# Side-chain swaps in a nanobody modelled against an Oceanispirochaeta protein

The target was a dinitrogenase iron-molybdenum cofactor biosynthesis domain-containing protein from Oceanispirochaeta, possibly a single domain of it. The site lay on helices and their adjoining loops.

Target sequence: MILALCSKGTDLDSELDERFGRCENFLIYDTEEETFLSLKNMAKDEAGGAGLLAVQLIVDQGAGVLIAPEVGPQGMDALIQFGIPVFKQGKSKTANAAIKAWSNHQLPLIEKNKSTGLRRA

Starting nanobody: QVQLQESGGGLVQAGGSLRLSCAASGTINSNSVMGWYRQAPGKEREFVATITGKGNARYADSVKGRFTISRDNAKNTVYLQMNSLKPEDTAVYYCAVLILGSSFELYWGQGTQVTVSS

Structure prediction before any mutation:
């Protein structure tokens, strides 16, 4: 399973970022190989559309799960269509802590309510 | 504008195999994601598999190990090899192209029926 996480730094002991679309880095963790890479988030400096560009970045890395803070509505719509579940990183301080919490089924899944009118323009 | 045409659906016995193809016309690039979705009667359309222009594939848990997605970028064509088919795989299979940029664009094919008999 390939996990994507939002990080202020470049390793698994780094503090998680509080932002998705504008986080400093994505950490891409392979749970089968127990390896990772750091990807600088080029979307963080965009004037608009950073959430969708961030989704593109993690999709290009083959991410199958996102552990994140709040994700905007356009980003969530895209992730749903890509079949990428989003788990709330919650109080986890580091990427390692979030990965352990996820593997222990301790992170809540963020679900989009299909019947809500909250997406109305 | 992207147009998609699926082929390769049909009737097959359980344990059998089918190969779906979907050709895209119009402008797509290596950053687009191509995929397969399916809808059984009375159910919502569900994710089956996606593949990036770089060849990174993802699968729904229900099809892992049985289905293989592949892509020919020169032909703008995506394939789904379906092995060890089960009656619960019966659905209309839709090809999709997903394009991200300043907005999210999603293009669907017309669908091809796959029926797996016991």
């Amino acid at each position: 399973m390939i996990l994507a996480l939002c990080s202020k730094g470049t390793d698994l002991d780094s503090e998680l970022d509080e932002r998705f679309g504008r986080c400093e880095n994505f950490l891409i963790y392979d749970t089968e190989e127990e390896t990772f890479l750091s990807l600088k988030n080029m979307a963080k400096d965009e004037a608009g559309g950073a959430g969708l560009l961030a989704v593109q970045l993690i999709v290009d890395q083959g991410a199958g799960v996102l552990i994140a803070p709040e994700v905007g509505p356009q980003g969530m719509d895209a992730l749903i269509q890509f079949g990428i579940p989003v788990f709330k990183q919650g109080k986890s301080k580091t990427a390692n802590a979030a990965i352990k919490a996820w593997s222990n089924h301790q992170l809540p899944l963020i679900e989009k309510n299909k019947s809500t009118g909250l997406r109305r323009a | 504008q992207v147009q998609l045409q699926e082929s390769g659906g049909g009737l097959v016995q359980a344990g059998g195999s089918l190969r779906l193809s979907c050709a895209a016309s119009g402008t797509i690039n290596s950053n687009s994601v191509m995929g397969w979705y399916r809808q059984a009667p009375g159910k919502e359309r569900e994710f089956v598999a996606t593949i990036t222009g770089k060849g990174n594939a993802r699968y729904a848990d229900s099809v892992k190990g049985r289905f293989t997605i592949s892509r020919d970028n020169a032909k703008n064509t995506v394939y789904l090899q379906m092995n060890s088919l089960k009656p619960e795989d019966t659905a209309v299979y839709y090809c999709a192209v997903l394009i991200l940029g300043s907005s999210f664009e999603l293009y669907w094919g017309q669908g091809t029926q796959v029926t797996v008999s016991s």

All structures were predicted, and each swap was judged by a calculation on the modelled interface rather than by measurement. Numbering runs sequentially along each chain, not by an antibody scheme, and residues belong to the binder unless marked as the target's.

The starting nanobody met the site with its three binding loops (CDR1 to CDR3) and part of its framework. It served as the first baseline, meaning the best design so far, from which each trial was made and against which it was compared.

## 1. Lys54Asn + Leu106Lys

Lys54Asn + Leu106Lys was favored by the calculation. In CDR2, Lys54 had only grazed target Asp60, whereas Asn54 hydrogen-bonded to its backbone. In CDR3, Leu106 had rested on target Gln81, while the positively charged Lys106 formed a salt bridge with target Asp77. Nearby, Phe104 gained contact with that aspartate and a backbone hydrogen bond to target Gln74. Either swap could have contributed, and both entered the baseline.

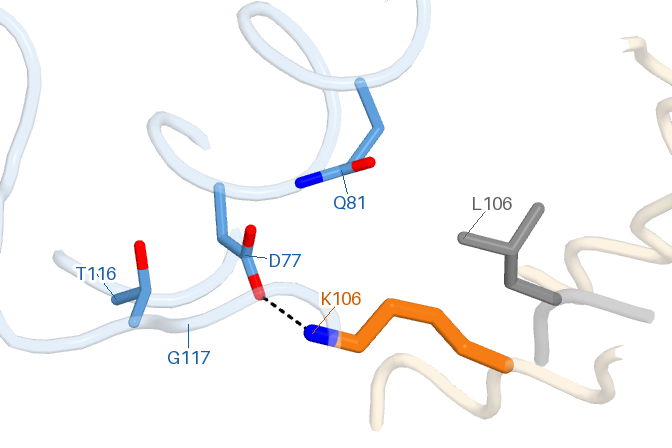
Leu106Lys beside target Asp77 and Gln81, with the old side chain gray, the new one orange and target residues blue. In every panel, a dashed line is a polar contact in that particular model; the text counts only contacts that most of the models share.

## 2. Asn54Lys + Ser103Arg

Asn54Lys + Ser103Arg was about neutral, and the baseline stood. Lys54 replaced the hydrogen bond to target Asp60 with packing and a salt bridge, while CDR3 position 103 still only skimmed target Leu52 and Gln74. The tolerated return to Lys54 suggested, without proving, that Lys106 had mattered more in trial 1.

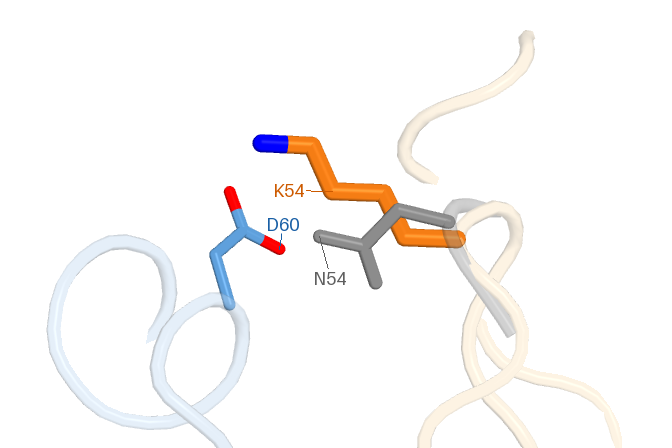
Asn54Lys beside target Asp60.

## 3. Thr52Asn + Phe104Ile

Thr52Asn + Phe104Ile was disfavored by the calculation. Phe104 had lain across target Leu52, Asp77, Ala78 and Gln81; in a shifted pose, the smaller isoleucine met target Ala78 and Phe82. CDR2 position 52, previously almost out of contact, hydrogen-bonded to the backbone of target Phe82 and Gly83. However, framework Phe47 lost its packing there, and Tyr37 lost its hydrogen bond to target Gln81. The new polar contacts apparently did not repay these losses.

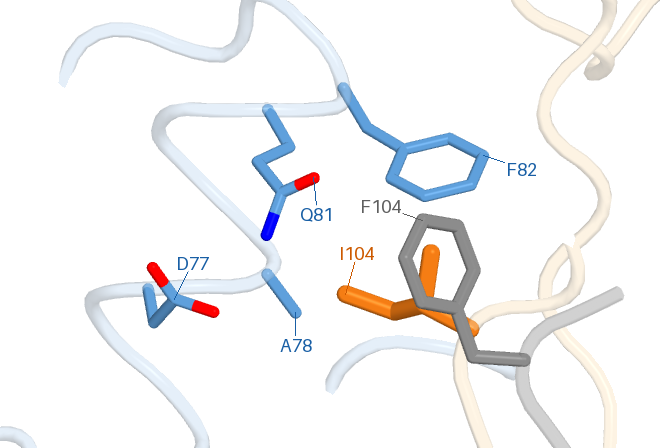
Phe104Ile near target Asp77, Ala78, Gln81 and Phe82, with the old binder laid onto the new pose.

## 4. Leu98His + Lys106Ile

With Leu98His + Lys106Ile, the design was strongly disfavored. In CDR3, His98 still lay against target Phe82, though it was more polar than leucine. Ile106 touched target Gln81 in place of the salt bridge to target Asp77, and Phe104 lost its backbone hydrogen bond. Both the missing charge and the added polarity beside an aromatic ring were plausible costs.

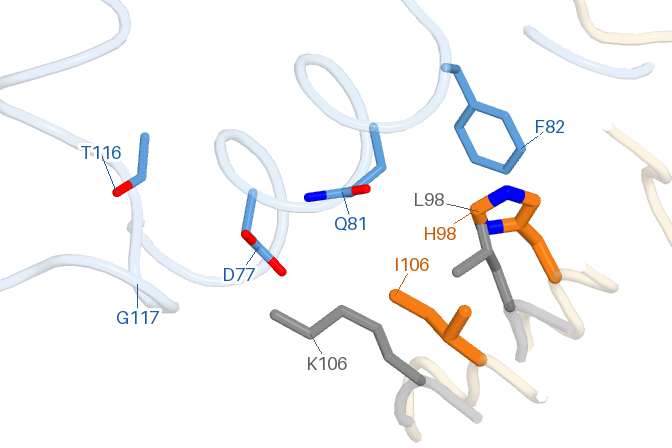
Leu98His + Lys106Ile with target Asp77, Gln81 and Phe82.

## 5. Arg58Asn

The single CDR2 swap Arg58Asn was favored by the calculation and joined the baseline. Arginine had leaned on target Gly64 and Ile84 and hydrogen-bonded to the backbone of target Gly83. Asparagine gave up that packing but bonded to the backbones of both target Phe82 and Gly83. A short, neutral amide seemed to fit this stretch of main chain better than a long, charged side chain.

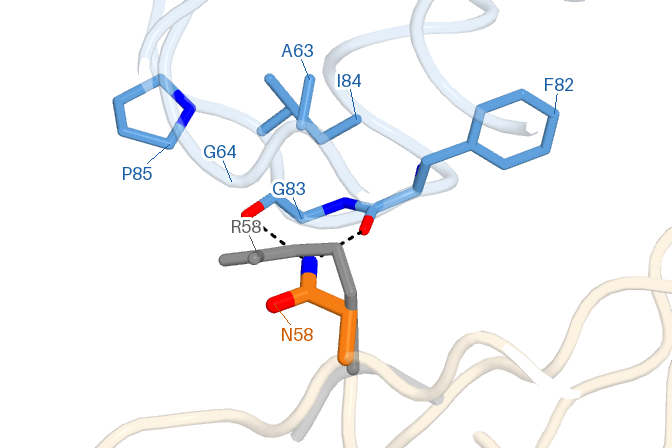
Arg58Asn among target Gly64, Phe82, Gly83 and Ile84.

## 6. Asn31His + Asn58Asp

Asn31His + Asn58Asp was disfavored. The nanobody adopted a different pose, in which CDR1 position 31 exchanged its backbone hydrogen bond to target Gln56 for contact with target Gln81. Asp58 lost the bonds to target Phe82 and Gly83 and merely brushed target Gln74. Charged aspartate cannot donate side-chain hydrogen bonds as asparagine can, a possible explanation, although neither swap was tested alone.

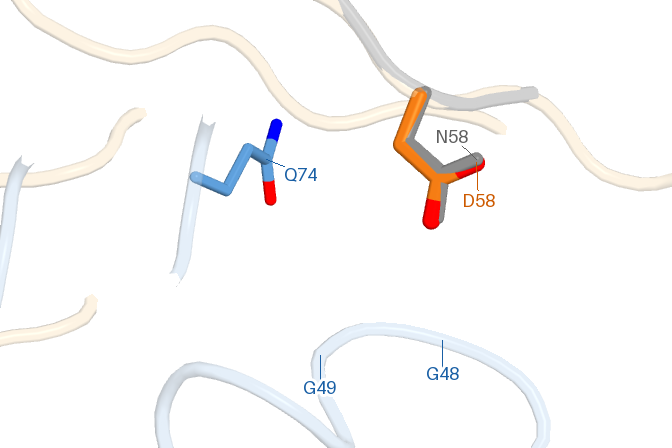
Asn58Asp near target Gly48, Gly49 and Gln74, with the old binder laid onto the new pose.

## 7. Ser102Ile + Phe104His

Given Ser102Ile + Phe104His, the calculation strongly disfavored the design. Ser102 in CDR3 had hardly met the target, whereas Phe104 had covered a broad patch that a smaller, more polar ring might suit poorly. No reliable pose emerged, so contacts could not establish the cause.

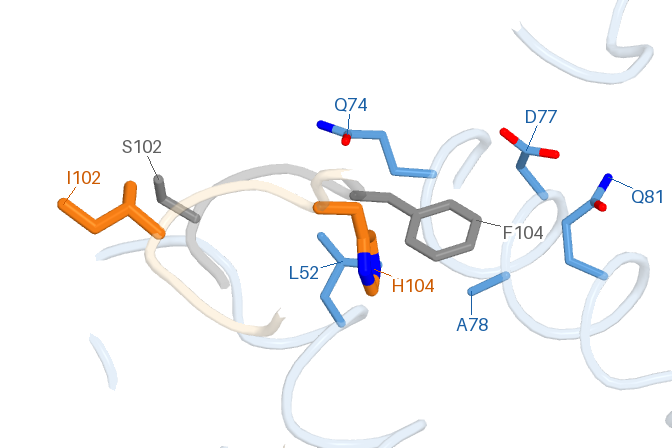
Ser102Ile + Phe104His laid onto the earlier design's pose, near target Leu52, Gln74, Asp77 and Ala78.

## 8. Phe104Tyr

Phe104Tyr, which added only a hydroxyl group, was disfavored by the calculation. Tyrosine stayed against target Leu52, Asp77 and Ala78 and hydrogen-bonded to the aspartate. It lost the contact with target Gln81 and the backbone hydrogen bond to target Gln74, suggesting that accommodating the hydroxyl disturbed how the residue sat.

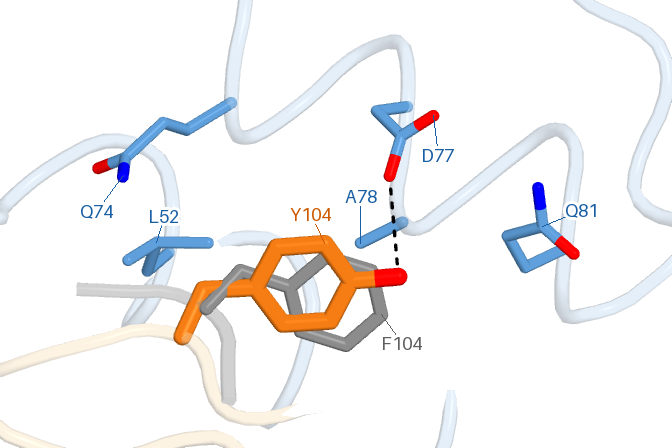
Phe104Tyr with target Leu52, Gln74, Asp77, Ala78 and Gln81.

## 9. Leu100Arg + Phe104Tyr

Leu100Arg + Phe104Tyr was strongly disfavored, and the variant could not be placed with confidence. Leu100 in CDR3 had nestled among target Leu52, Val55, Gln56 and Phe82. Because Phe104Tyr alone had cost less, arginine appeared to add to the damage, probably by bringing bulk and charge to a mostly hydrophobic patch.

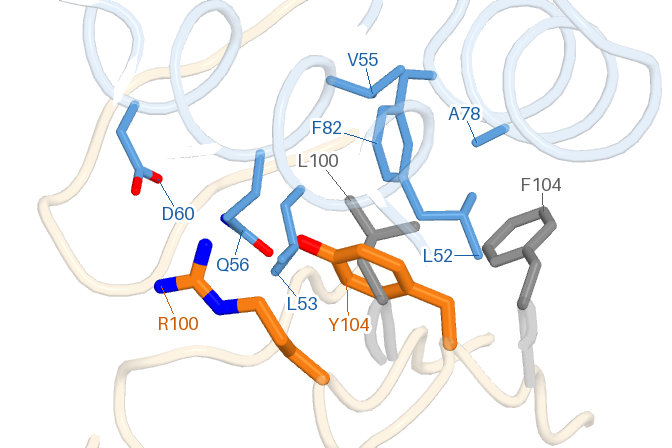
Leu100Arg + Phe104Tyr laid onto the earlier design's pose, near target Leu52, Val55, Gln56 and Phe82.

## 10. Val33Ile + Asn54Asp

The pair Val33Ile + Asn54Asp was disfavored. In CDR1, isoleucine touched target Phe82 as valine had. Asp54 lost the hydrogen bond to the backbone of target Asp60 and found no lasting partner. Repulsion between the aspartates was a plausible cause, though crowding by Ile33 could not be excluded.

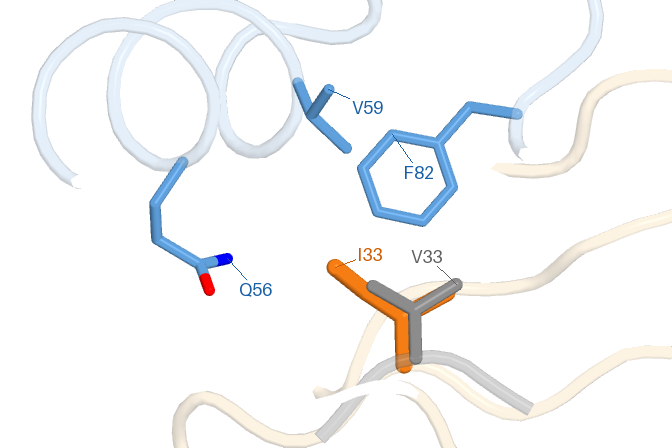
Val33Ile beside target Gln56, Val59 and Phe82.

## 11. Gly101Leu + Phe104His

Gly101Leu + Phe104His was heavily disfavored by the calculation, with no dependable pose to interpret. Gly101 had scarcely reached target Leu52, but its flexibility may have helped shape CDR3. The parallel with trial 7 cast suspicion on His104 without isolating it.

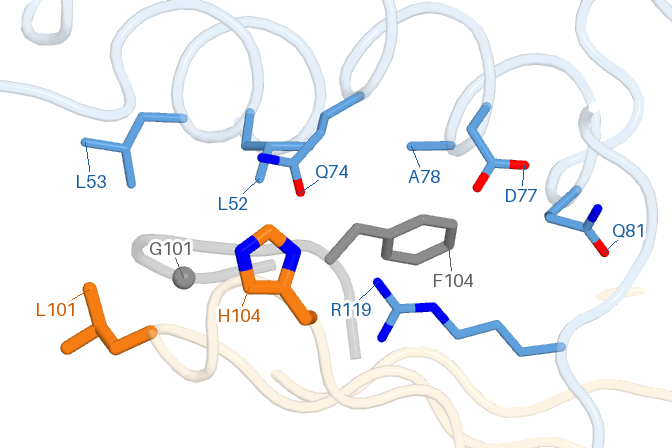
Gly101Leu + Phe104His laid onto the earlier design's pose, near target Leu52, Asp77, Ala78 and Gln81.

## 12. Leu100Tyr + Ser103Thr

With Leu100Tyr + Ser103Thr, the design was disfavored. Tyr100 kept contact with target Gln56 and Phe82 but lost target Leu52 and Val55, while position 103 remained peripheral. The flat ring probably matched this patch less well than branched leucine.

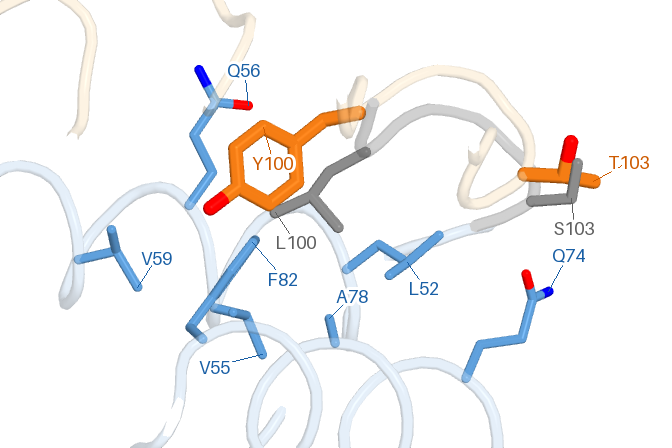
Leu100Tyr + Ser103Thr with target Leu52, Val55, Gln56, Gln74 and Phe82.

## 13. Leu100Gly + Ser103Thr

Leu100Gly + Ser103Thr was strongly disfavored and yielded no trustworthy pose. The variant differed from that of trial 12 only at position 100, so glycine accounted for the further decline. Removing the side chain presumably left the hydrophobic patch uncovered and loosened the loop.

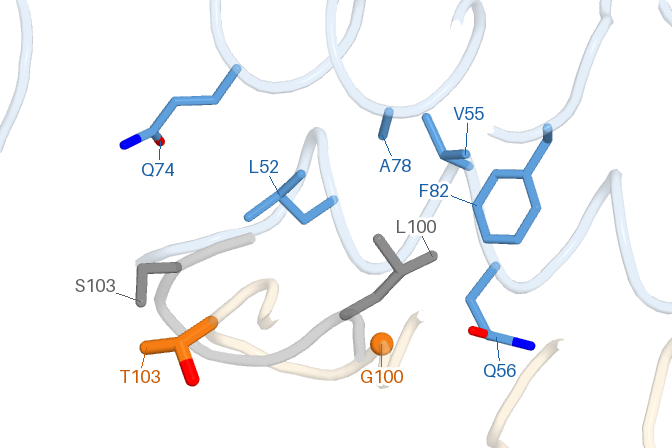
Leu100Gly + Ser103Thr with target Leu52, Val55, Gln56, Gln74 and Phe82.

## 14. Lys106Tyr

Lys106Tyr alone was strongly disfavored by the calculation. The salt bridge to target Asp77 vanished, leaving only glancing contact with that residue and target Arg120. Asn54 also lost its hydrogen bond to target Asp60. This was the most direct evidence that Lys106 mattered, most likely through its charge.

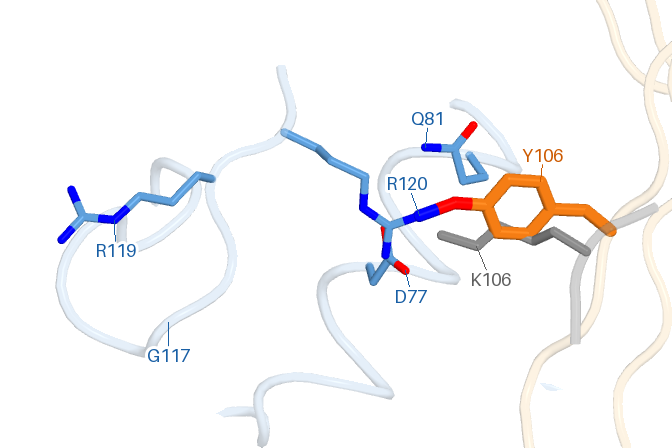
Lys106Tyr near target Asp77, Gln81 and Arg120.

## 15. Thr50Tyr + Lys106Trp

Combining Thr50Tyr + Lys106Trp gave a strongly disfavored design. In CDR2, Tyr50 retained contact with target Phe82, reached target Val59 and hydrogen-bonded to the backbone of target Ala63. Trp106 lay on target Gln81 and Phe82 without a salt bridge. The pose shifted, weakening the hydrogen bonding of Asn54 and Asn58 and separating Leu100 from target Val55. Extra aromatic contact apparently could not compensate.

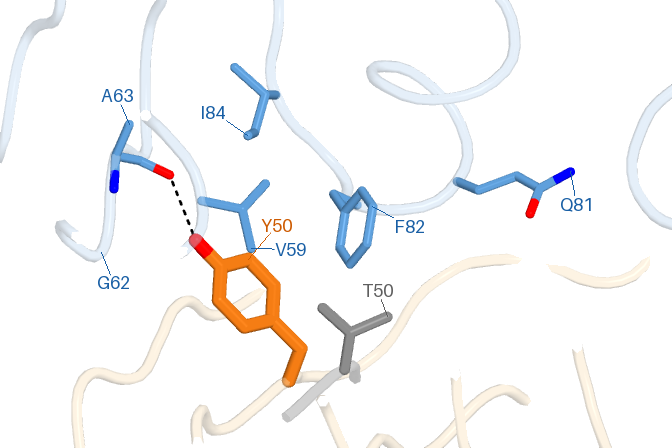
Thr50Tyr among target Val59, Ala63 and Phe82.

## 16. Asn56His + Leu98Phe

Asn56His + Leu98Phe was favored by the calculation and became the baseline. In CDR2, His56 preserved the hydrogen bond to the backbone of target Asp60 and the contact with target Gly62, while adding packing against target Asp60 and Gln61. Phe98 covered target Gln81 as well as Phe82. Both rings seemed to extend existing contacts, and neither could be credited separately.

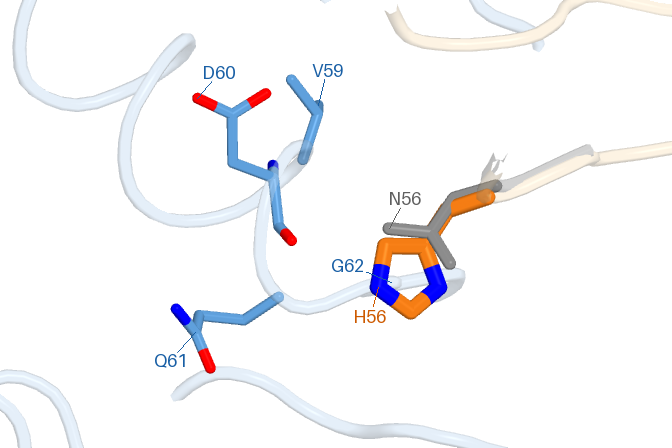
Asn56His beside target Val59, Asp60, Gln61 and Gly62.

## The best design and what the target wants

The design from trial 16 was the best overall and was strongly favored over the start, with a confidently predicted interface. It carried Lys54Asn + Asn56His + Arg58Asn + Leu98Phe + Leu106Lys.

Final sequence: QVQLQESGGGLVQAGGSLRLSCAASGTINSNSVMGWYRQAPGKEREFVATITGNGHANYADSVKGRFTISRDNAKNTVYLQMNSLKPEDTAVYYCAVFILGSSFEKYWGQGTQVTVSS

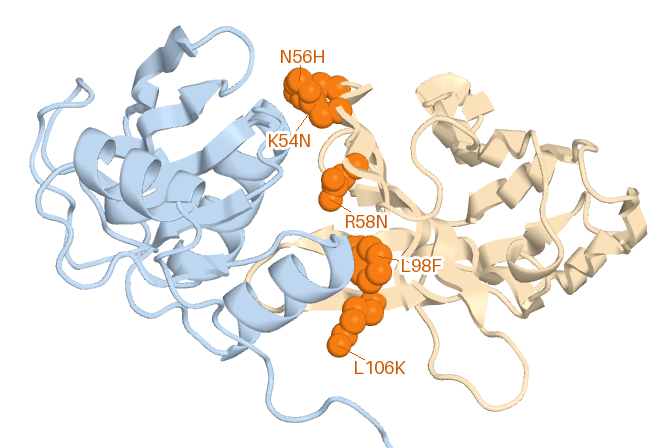
The whole final complex, with the target pale blue, the binder pale orange and side chains that differ from the start as orange spheres.

The predictions favored a hydrophobic center around target Phe82, which was contacted by binder Val33, Phe47, Thr50, Phe98, Leu100 and Phe104. Among the residues tried, they preferred aliphatic leucine at 100, reaching target Leu52 and Val55, and nonpolar, aromatic phenylalanine at 104, over target Ala78.

Around that center, they favored a positive Lys106 opposite target Asp77 and a short amide, Asn58, against the backbone of target Phe82 and Gly83. Beside target Asp60, either asparagine or lysine appeared acceptable at 54, and His56 was favored together with Phe98.

The predictions argued against removing the charge at 106, placing arginine, glycine or tyrosine at 100, or making 104 smaller or more polar. Paired swaps also cautioned against aspartate at 54 or 58. Added contacts tended to be favored when the hydrophobic center and the Lys106 salt bridge stayed intact.